# Side-chain replacements in an antibody Fv against a Petsuvirus TPR-2 domain protein

A helical surface that mixes acidic, basic and nonpolar side chains poses a chemical problem: a binder must cover the nonpolar patches without burying unpaired charges or bringing like charges together. Here the surface belongs to a TPR-2 domain protein from an unclassified Petsuvirus, and the binder is an antibody Fv. All structures and changes in binding described here are computed rather than measured.

Target sequence: MKAQFRITRRKLIEEMKNLRKMRAAAKGNPDMKDRYRELGERIVETQTKIDQLNVALGIPVMTNKGFAKHHGVGKVDRK

Starting Fv: VH: QVQLVQSGAEVKKPGSSVKVSCKAFGGIFSMFYISWVRQAPGQGLEWMGRIFVYYESGNYAQKFQGRVTLIADKSTNTAYMELSSLRSEDTAVYYCAGKLAFIPPSRNMIWGQGTMVTVSS VL: DIQMTQSPSSLSASVGDRVTITCRASQGIGAFVAWYQQKPEKAPKSLIYAALLKSSGVPSRFSGSGSGTDFTLTISSLQPEDFATYYCQQTFILPHTFGGGTKVEIK

Folding the sequences together gives this model.
Amino acid sequence: MKAQFRITRRKLIEEMKNLRKMRAAAKGNPDMKDRYRELGERIVETQTKIDQLNVALGIPVMTNKGFAKHHGVGKVDRK
Amino acid sequence: QVQLVQSGAEVKKPGSSVKVSCKAFGGIFSMFYISWVRQAPGQGLEWMGRIFVYYESGNYAQKFQGRVTLIADKSTNTAYMELSSLRSEDTAVYYCAGKLAFIPPSRNMIWGQGTMVTVSS
Amino acid sequence: DIQMTQSPSSLSASVGDRVTITCRASQGIGAFVAWYQQKPEKAPKSLIYAALLKSSGVPSRFSGSGSGTDFTLTISSLQPEDFATYYCQQTFILPHTFGGGTKVEIK
Repeated sequence: MKAQFRITRRKLIEEMKNLRKMRAAAKGNPDMKDRYRELGERIVETQTKIDQLNVALGIPVMTNKGFAKHHGVGKVDRK
Repeated sequence: QVQLVQSGAEVKKPGSSVKVSCKAFGGIFSMFYISWVRQAPGQGLEWMGRIFVYYESGNYAQKFQGRVTLIADKSTNTAYMELSSLRSEDTAVYYCAGKLAFIPPSRNMIWGQGTMVTVSS
Repeated sequence: DIQMTQSPSSLSASVGDRVTITCRASQGIGAFVAWYQQKPEKAPKSLIYAALLKSSGVPSRFSGSGSGTDFTLTISSLQPEDFATYYCQQTFILPHTFGGGTKVEIK
């Protein structure tokens, strides 16, 4: 059971790296505004899954405040 | 302590639209995923869509694409589900269900009390 | 879309019995299943998320297990208040589809 959770977690961490790279590439491009937002939501969802596996595996999770800073939610995303 | 409170029951004619509200108390509303789930009489749960409040981005089941719109109003901490072109088959209890994007001290999906929508001629 | 096949559709059991409800996904979903309890004319209540993590306030007699495609909800000693319909839901990819439900009736 836990071995399968660790494999799933590693795959999600690799997906997260790719999502962050793609989102960084779309940042500030008006032609990619919708894609930038879509990738942001994908990042949030992927991190939520990683956090759930972290709880199951006894690994510390990021707080809501840490997440907001990490993804620029709040002051950075204010228009 | 998160609580979701929905608007009251509605009776609608075929072809009309309905807009169900879901007001959130507690939590950080901008960090909620709000899902909408319906249940026809005697039937199981059917996932309709989800909105992430921060980006106001909706995702819909294909069955409802084009008929359902999910809305979040950050100023009133209220989410809305609008379903258009109503048919008798849309008669159901409609639930909103909320979950924070992160793992909070409580990782429960919090459900509203449900809103009965009856579509009859 | 991922299909969730839940079995049995209904069951009858006595107080004190061990009850097992299964859910099978049409493709691998990792650990990303949730379980809900719904009593007649009430909103669903969260029991389990991420296959095995208990939601707040859920009695210890409820447990979840599984990964990949096969998942179970177990009630170790059925209580009178456990009369309900139970649903699984995959939370791996959108749309987050539900199983068909299992109605638990006490003899």

Numbering is sequential along each chain and follows no antibody scheme. Binder residues are marked heavy or light, and all others belong to the target. Each mutant is built on the running best, initially the starting Fv.

## 1. Light Ala31 and Ala50

Light alanine 31 to tyrosine and light alanine 50 to tyrosine enlarge two residues that rest against target Phe5 and Gln52, respectively. The predicted interface is far less stable. No reliable binding pose emerges. The rings probably do not fit where methyl groups already meet the target, although either alone could be responsible.

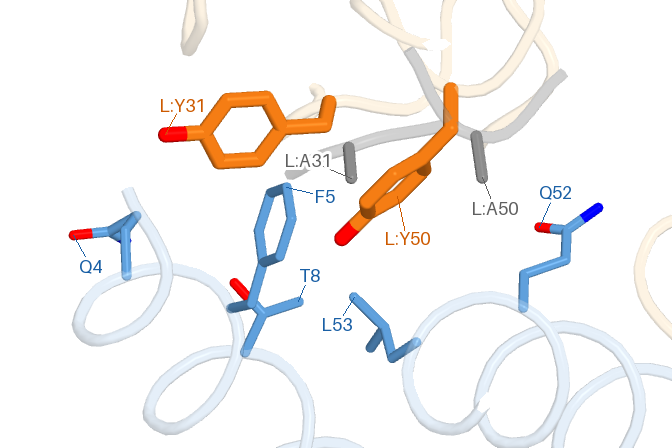
Tyrosine replacements at light 31 and 50 near target Phe5 and Gln52, with old side chains gray, new ones orange and target residues blue. These views use one predicted model apiece and draw its polar contacts as dashes; the text follows the consensus of the predictions, so the two can differ.

## 2. Heavy Ser57 and light Phe92

Heavy serine 57 to glycine accompanies light phenylalanine 92 to tyrosine. The serine hydrogen-bonds to target Glu41, and the phenylalanine backbone to Lys49. This mutant is predicted to grip about as firmly as the running best, which is retained. The glycine only grazes Arg37 and Glu41, while the tyrosine keeps the backbone bond. A new bond from heavy Tyr33 to the Glu41 backbone may offset the lost hydroxyl.

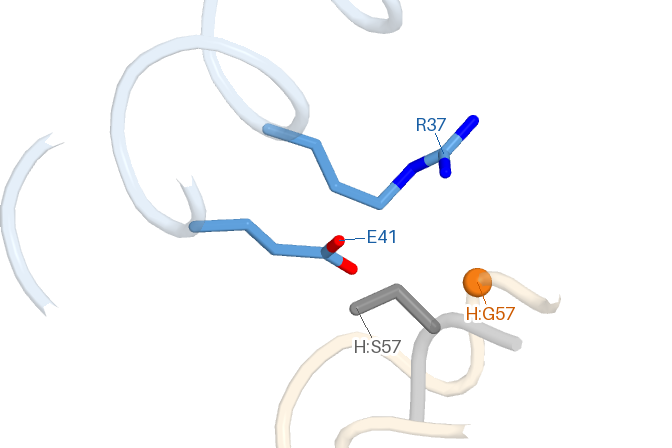
Heavy serine 57 to glycine, beside target Arg37 and Glu41.

## 3. Heavy Tyr55 and Asn59

Heavy tyrosine 55 to valine is paired with heavy asparagine 59 to threonine. The tyrosine hydrogen-bonds to target Arg23 and lies across Arg37, Gly40 and Glu41, while the asparagine just reaches Glu41. Against the running best, computed binding is far worse. The Fv cannot be placed with confidence, plausibly because valine has neither the ring's reach nor its hydroxyl.

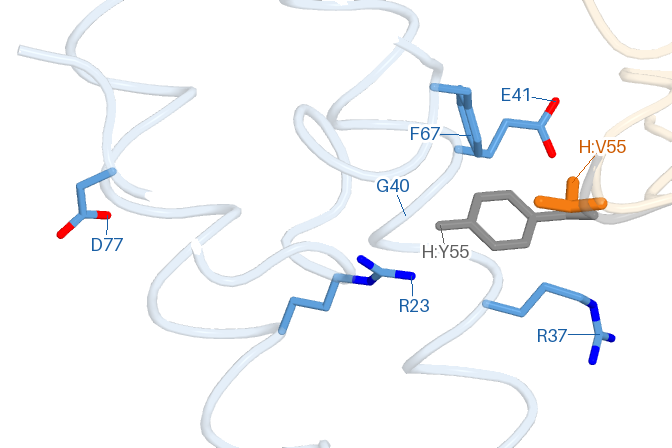
Heavy tyrosine 55 to valine, with target Arg23, Arg37, Gly40 and Glu41.

## 4. Heavy Tyr55 and Ser57

Heavy tyrosine 55 to aspartate and heavy serine 57 to threonine alter the same ring and the serine bonded to target Glu41. With both made, the Fv is expected to bind far worse. No dependable complex is obtained. Aspartate might in principle pair with the target arginines, but it gives up aromatic packing and may be repelled by Glu41.

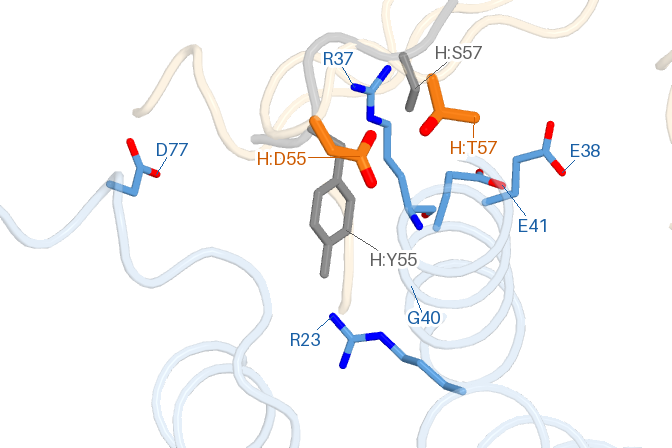
Heavy tyrosine 55 to aspartate and serine 57 to threonine, near target Arg23, Arg37 and Glu41.

## 5. Heavy Tyr54 and Asn59

Heavy tyrosine 54 to leucine comes with heavy asparagine 59 to aspartate. The tyrosine touches target Val73 and bonds to the Gly74 backbone, and the asparagine sits near Glu41. The pair appears unfavorable to predicted binding. Leucine keeps only the Val73 contact, and heavy Tyr33 loses its hold on Val44 and Glu45. The aspartate puts a negative charge close to Glu41, making repulsion a likely contributor.

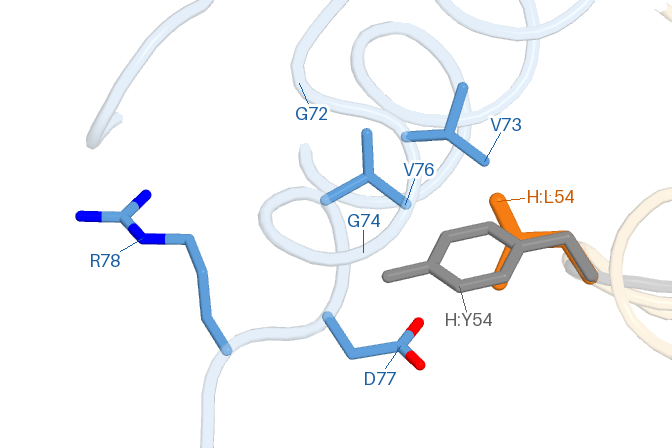
Heavy tyrosine 54 to leucine, beside target Val73 and Gly74.

## 6. Heavy Phe52 and Ser57

Heavy phenylalanine 52 to aspartate and heavy serine 57 to asparagine change a ring lying on target Glu41 and Val44 and a hydroxyl bonded to Glu41. Predicted affinity is greatly reduced. The model settles on no trustworthy pose. A carboxylate at heavy 52 would presumably both uncover Val44 and repel Glu41.

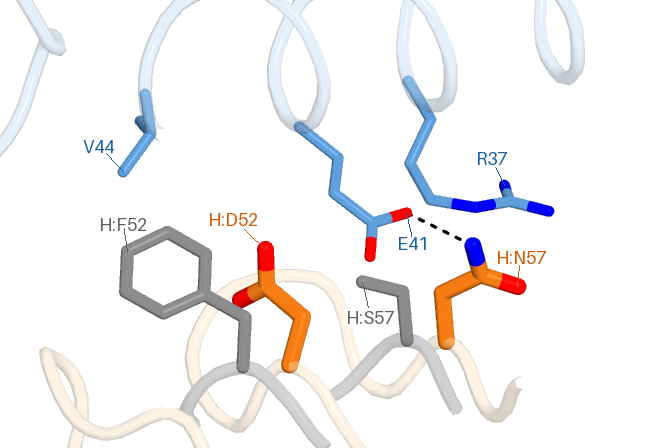
Heavy phenylalanine 52 to aspartate and serine 57 to asparagine, with target Arg37, Glu41 and Val44.

## 7. Heavy Glu56 and Ser57

Heavy glutamate 56 to aspartate shortens a residue without steady target contact, and heavy serine 57 to threonine adds a methyl beside the bond to Glu41. The modelled interface is more stable, and this mutant becomes the running best. Heavy Asp56 still has no steady partner, whereas heavy Thr57 keeps the bond and also leans on Arg37. That packing may explain the gain, and it suggests that aspartate was the liability in mutant 4.

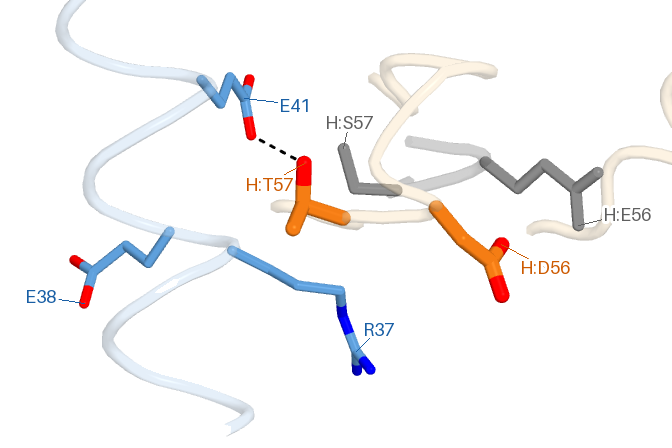
Heavy glutamate 56 to aspartate and serine 57 to threonine, near target Arg37, Glu38 and Glu41.

## 8. Heavy Tyr55 and light Phe32

Heavy tyrosine 55 to glutamine is combined with light phenylalanine 32 to leucine. The tyrosine now touches target His71 as well as its earlier partners, and the phenylalanine covers Leu12, Lys49 and Leu53. The resulting Fv is predicted to grip far less firmly. Its placement is too uncertain to assign contacts, and the loss of either broad ring could be the cause.

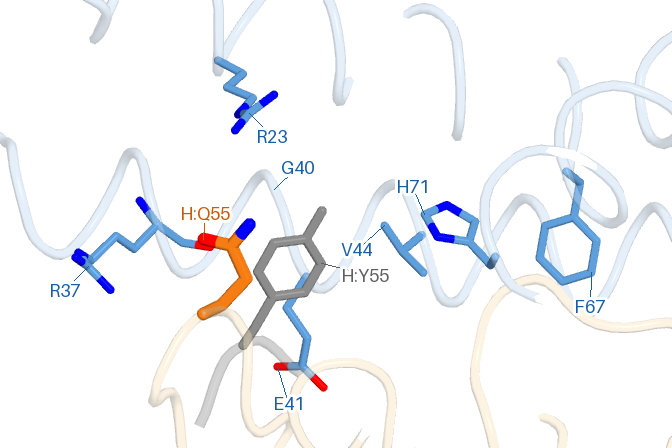
Heavy tyrosine 55 to glutamine, among target Arg23, Arg37, Glu41 and His71.

## 9. Heavy Arg50 and Phe52

Heavy arginine 50 to lysine and heavy phenylalanine 52 to tyrosine are made together. The arginine forms salt bridges with target Glu41 and Glu45, and the ring contacts Glu41 and Val44. Computed binding is worse than for the running best. Lysine bridges only Glu45, and tyrosine trades Val44 for packing and a hydrogen bond with Glu45. Arginine's wider guanidinium group probably spans the two acids better.

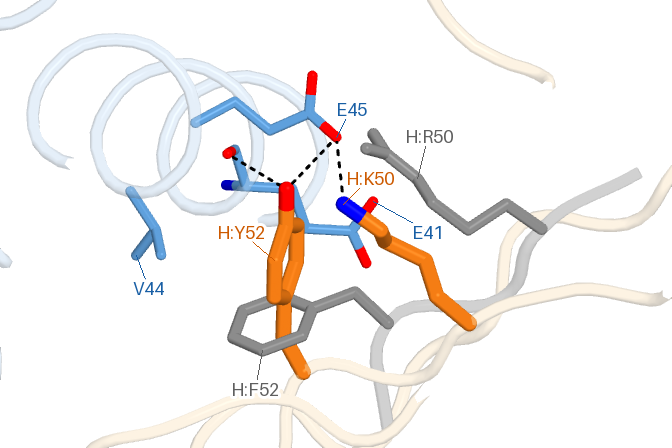
Heavy arginine 50 to lysine and phenylalanine 52 to tyrosine, with target Glu41, Val44 and Glu45.

## 10. Heavy Phe102 and Pro105

Heavy phenylalanine 102 to tryptophan enlarges a ring on target Val44 and Phe67, and heavy proline 105 to methionine changes a residue that brushes Val55. The Fv is expected to bind about equally well, and neither replacement is kept. Tryptophan adds His71 and Val73 to the ring's contacts, while methionine remains peripheral. The extra contacts do not explain the unchanged outcome.

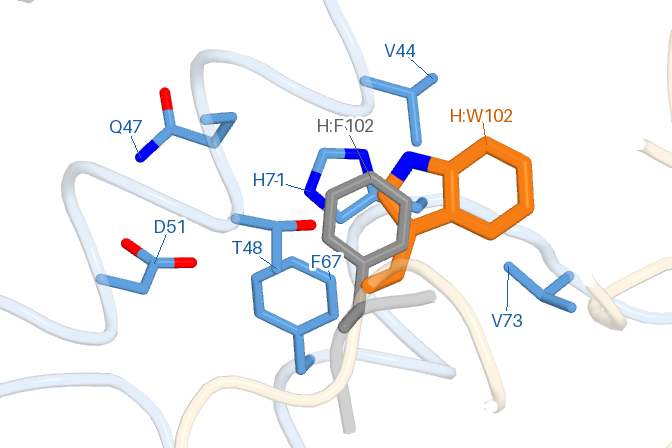
Heavy phenylalanine 102 to tryptophan, among target Val44, Phe67, His71 and Val73.

## 11. Light Gly30

Light glycine 30 to asparagine adds a side chain where the Fv scarcely meets target Thr8. In the model, this seems unfavorable to binding. Asparagine settles against Thr8, but light Phe32 loses Leu12. Glycine may permit a loop shape that seats this nearby ring.

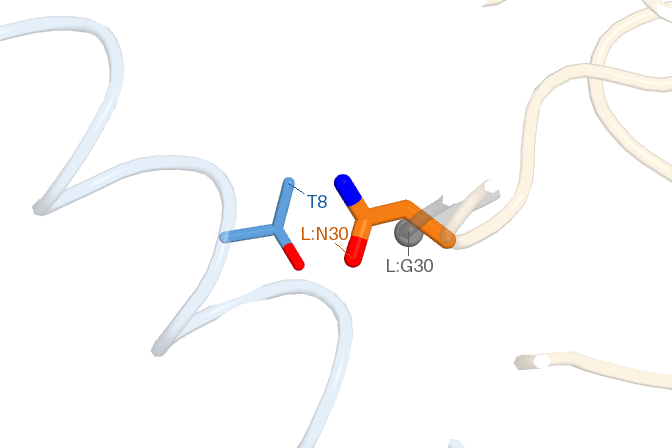
Light glycine 30 to asparagine, beside target Thr8.

## 12. Heavy Tyr33

Heavy tyrosine 33 to phenylalanine removes the hydroxyl from a residue that touches target Glu41 and Val44 and bonds to the backbones of Glu41 and Glu45. Predicted affinity improves, and the replacement is carried forward. The ring now lies on Val44 and Glu45. Heavy Asn59 gains a hydrogen bond to Glu41, heavy Thr57 packs against Glu41, and the heavy Asp56 backbone bonds to Arg37. Losing the hydroxyl may let that neighboring loop sit closer.

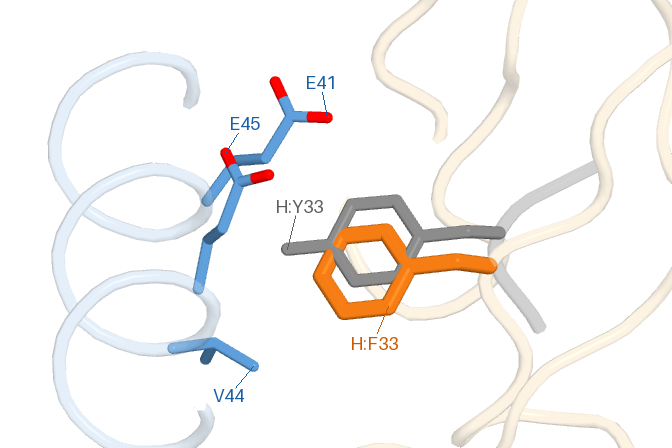
Heavy tyrosine 33 to phenylalanine, with target Glu41, Val44 and Glu45.

## 13. Heavy Phe52 and Phe102

Heavy phenylalanine 52 to isoleucine accompanies heavy phenylalanine 102 to tyrosine. The first ring contacts target Glu41 and Val44, and the second now contacts Asn64 and Phe67. The computed interface is less stable. Isoleucine loses Val44 and tyrosine loses Phe67, while the links from heavy Arg50 to Glu41 and from heavy Tyr55 to Arg23 disappear. Poorer nonpolar packing at either site may unsettle these polar contacts.

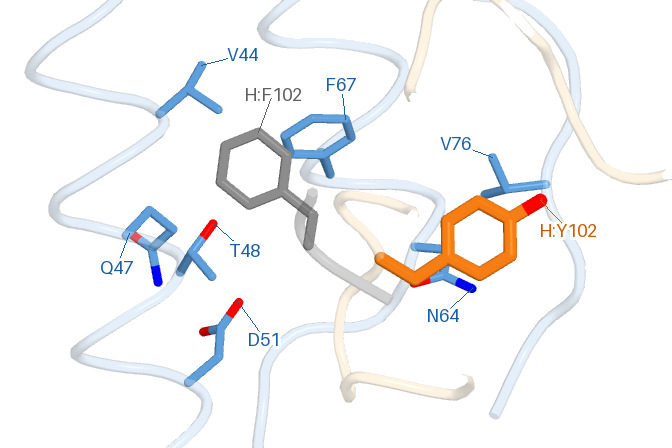
Heavy phenylalanine 102 to tyrosine, near target Val44, Asn64 and Phe67.

## 14. Heavy Asn59 and light Thr91

Heavy asparagine 59 to tyrosine and light threonine 91 to proline replace an amide bonded to target Glu41 and a residue that skims Lys49. They yield an Fv predicted to grip less firmly. Tyrosine finds no steady contact, and proline stays marginal, although light Phe92 gains packing on Lys49. The lost hydrogen bond is a plausible cause, as is backbone strain from proline.

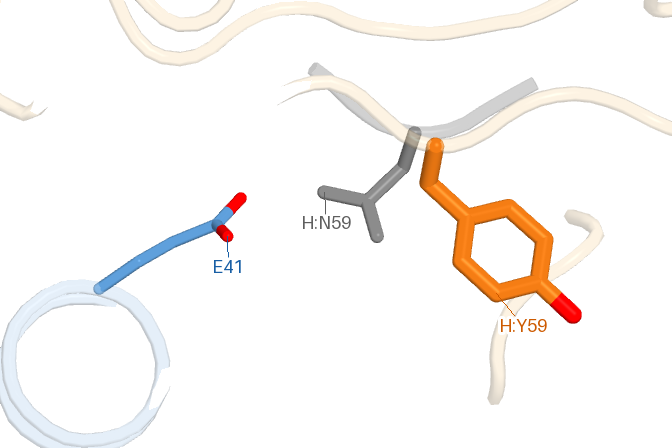
Heavy asparagine 59 to tyrosine, beside target Glu41.

## 15. Heavy Ile103

Heavy isoleucine 103 to lysine places a charge at a position that currently lacks steady target contact. Computed binding is about equivalent to that of the running best, which stands. Lysine forms a salt bridge with Asp51 and lies along Met62, Thr63 and Asn64, its backbone bonding to Asn64. The cost of desolvating and ordering the lysine may cancel these gains.

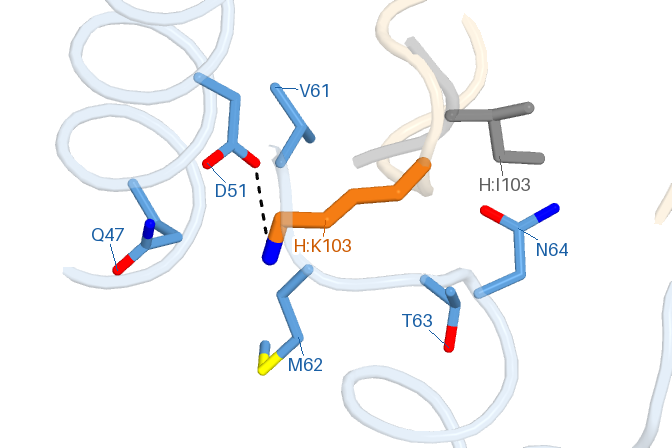
Heavy isoleucine 103 to lysine, with target Asp51, Met62, Thr63 and Asn64.

## 16. Heavy Met31 and light Phe92

Heavy methionine 31 to asparagine is paired with light phenylalanine 92 to aspartate. The methionine now has no steady partner, and the phenylalanine bonds to target Lys49 through its backbone. With both made, the Fv is expected to bind better, and it becomes the running best. Aspartate keeps that bond and adds a salt bridge to Lys49, while asparagine only grazes Val76 and Asp77. Charge pairing is the likelier reason, though it is not isolated.

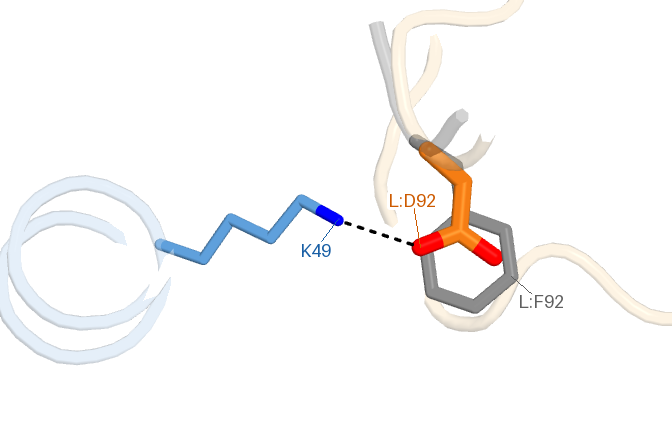
Light phenylalanine 92 to aspartate, beside target Lys49.

## 17. Heavy Tyr55 and Pro104

Heavy tyrosine 55 to arginine comes with heavy proline 104 to valine. The tyrosine covers target Arg23, Arg37, Gly40 and Glu41, and the proline lightly meets Val61, Met62 and Asn64. The pair appears unfavorable to modelled binding. Arginine keeps Gly40 and a backbone bond to Arg37 but approaches the like charge of Arg23. Valine engages Val61, Asn64 and Phe67, while heavy Pro105 loses its packing. Repulsion and lost packing probably outweigh the additions.

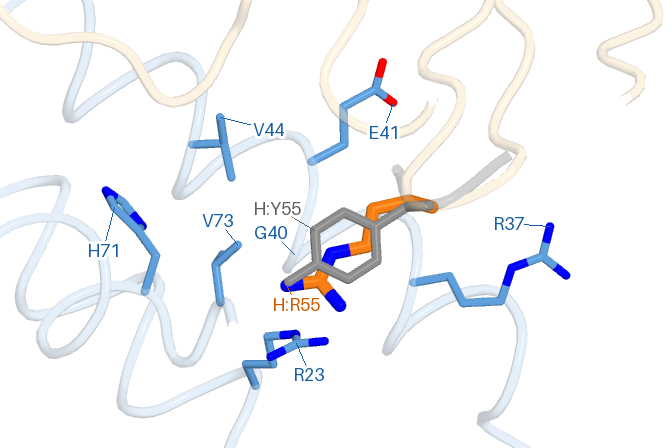
Heavy tyrosine 55 to arginine, among target Arg23, Arg37, Gly40 and Glu41.

## 18. Heavy Tyr54 and Pro104

Heavy tyrosine 54 to leucine and heavy proline 104 to arginine change a residue bonded to the target Gly74 backbone and the proline near Val61, Met62 and Asn64. Predicted affinity improves, and both are kept. Leucine rests on Val73. Arginine lies against Gln47, forms a salt bridge with Asp51 and bonds to the Met62 backbone. Heavy Ile28 also engages Lys75 through Asp77, though heavy Pro105 loses Asp51 and Gln52. Arginine may help by tying a helix to a loop, but the two contributions cannot be separated.

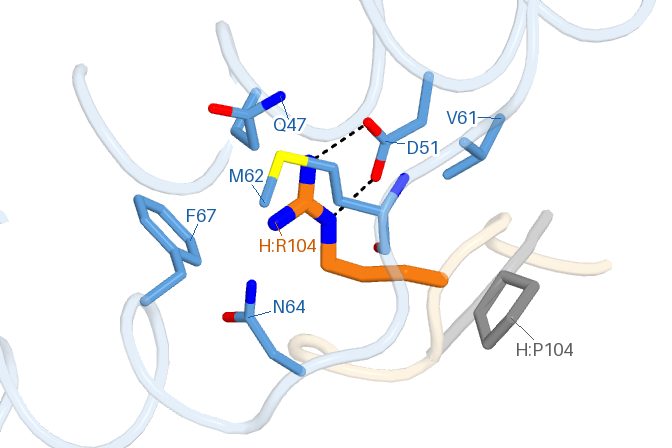
Heavy proline 104 to arginine, with target Gln47, Asp51 and Met62.

## The final design and what the target favors

Mutant 18 is the best overall, with a confidently modelled interface and far better predicted binding than the start. It carries heavy Asn31, Phe33, Leu54, Asp56, Thr57 and Arg104, together with light Asp92.

Final Fv: VH: QVQLVQSGAEVKKPGSSVKVSCKAFGGIFSNFFISWVRQAPGQGLEWMGRIFVLYDTGNYAQKFQGRVTLIADKSTNTAYMELSSLRSEDTAVYYCAGKLAFIRPSRNMIWGQGTMVTVSS VL: DIQMTQSPSSLSASVGDRVTITCRASQGIGAFVAWYQQKPEKAPKSLIYAALLKSSGVPSRFSGSGSGTDFTLTISSLQPEDFATYYCQQTDILPHTFGGGTKVEIK

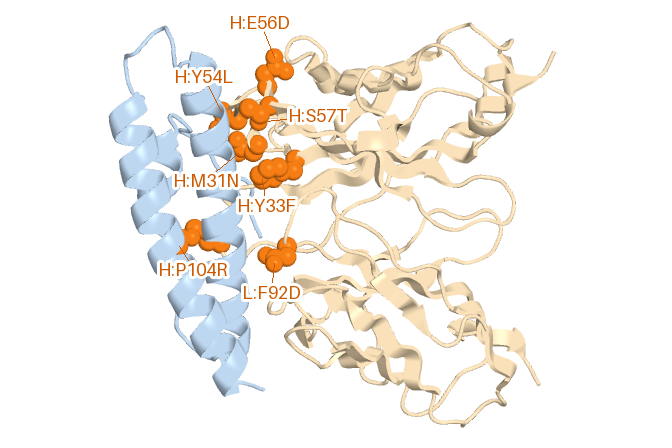
The final complex, with the target pale blue, the binder pale orange and side chains that differ from the start as orange spheres.

The predictions favor aromatic packing at the center of the interface: heavy Phe33 and Phe52 on target Val44, heavy Tyr55 across target Arg23 and Arg37, and light Phe32 on target Leu12 and Leu53. Heavy 102 appears to accept phenylalanine or tryptophan against Phe67. Around these rings, the favored designs meet Glu41 with heavy Arg50, which also bridges Glu45, and with hydrogen-bond donors at heavy 57 and 59. They also pair light Asp92 with Lys49 and heavy Arg104 with Asp51.

The predictions disfavor acids near Glu41, a positive charge near Arg23, nonaromatic residues at heavy 52 or 55, a hydroxyl on the heavy 33 ring, and added bulk at light 30 or at light 31 and 50 together. Most of these preferences are inferred from paired replacements. Extra contacts, even a salt bridge, do not by themselves ensure better predicted binding.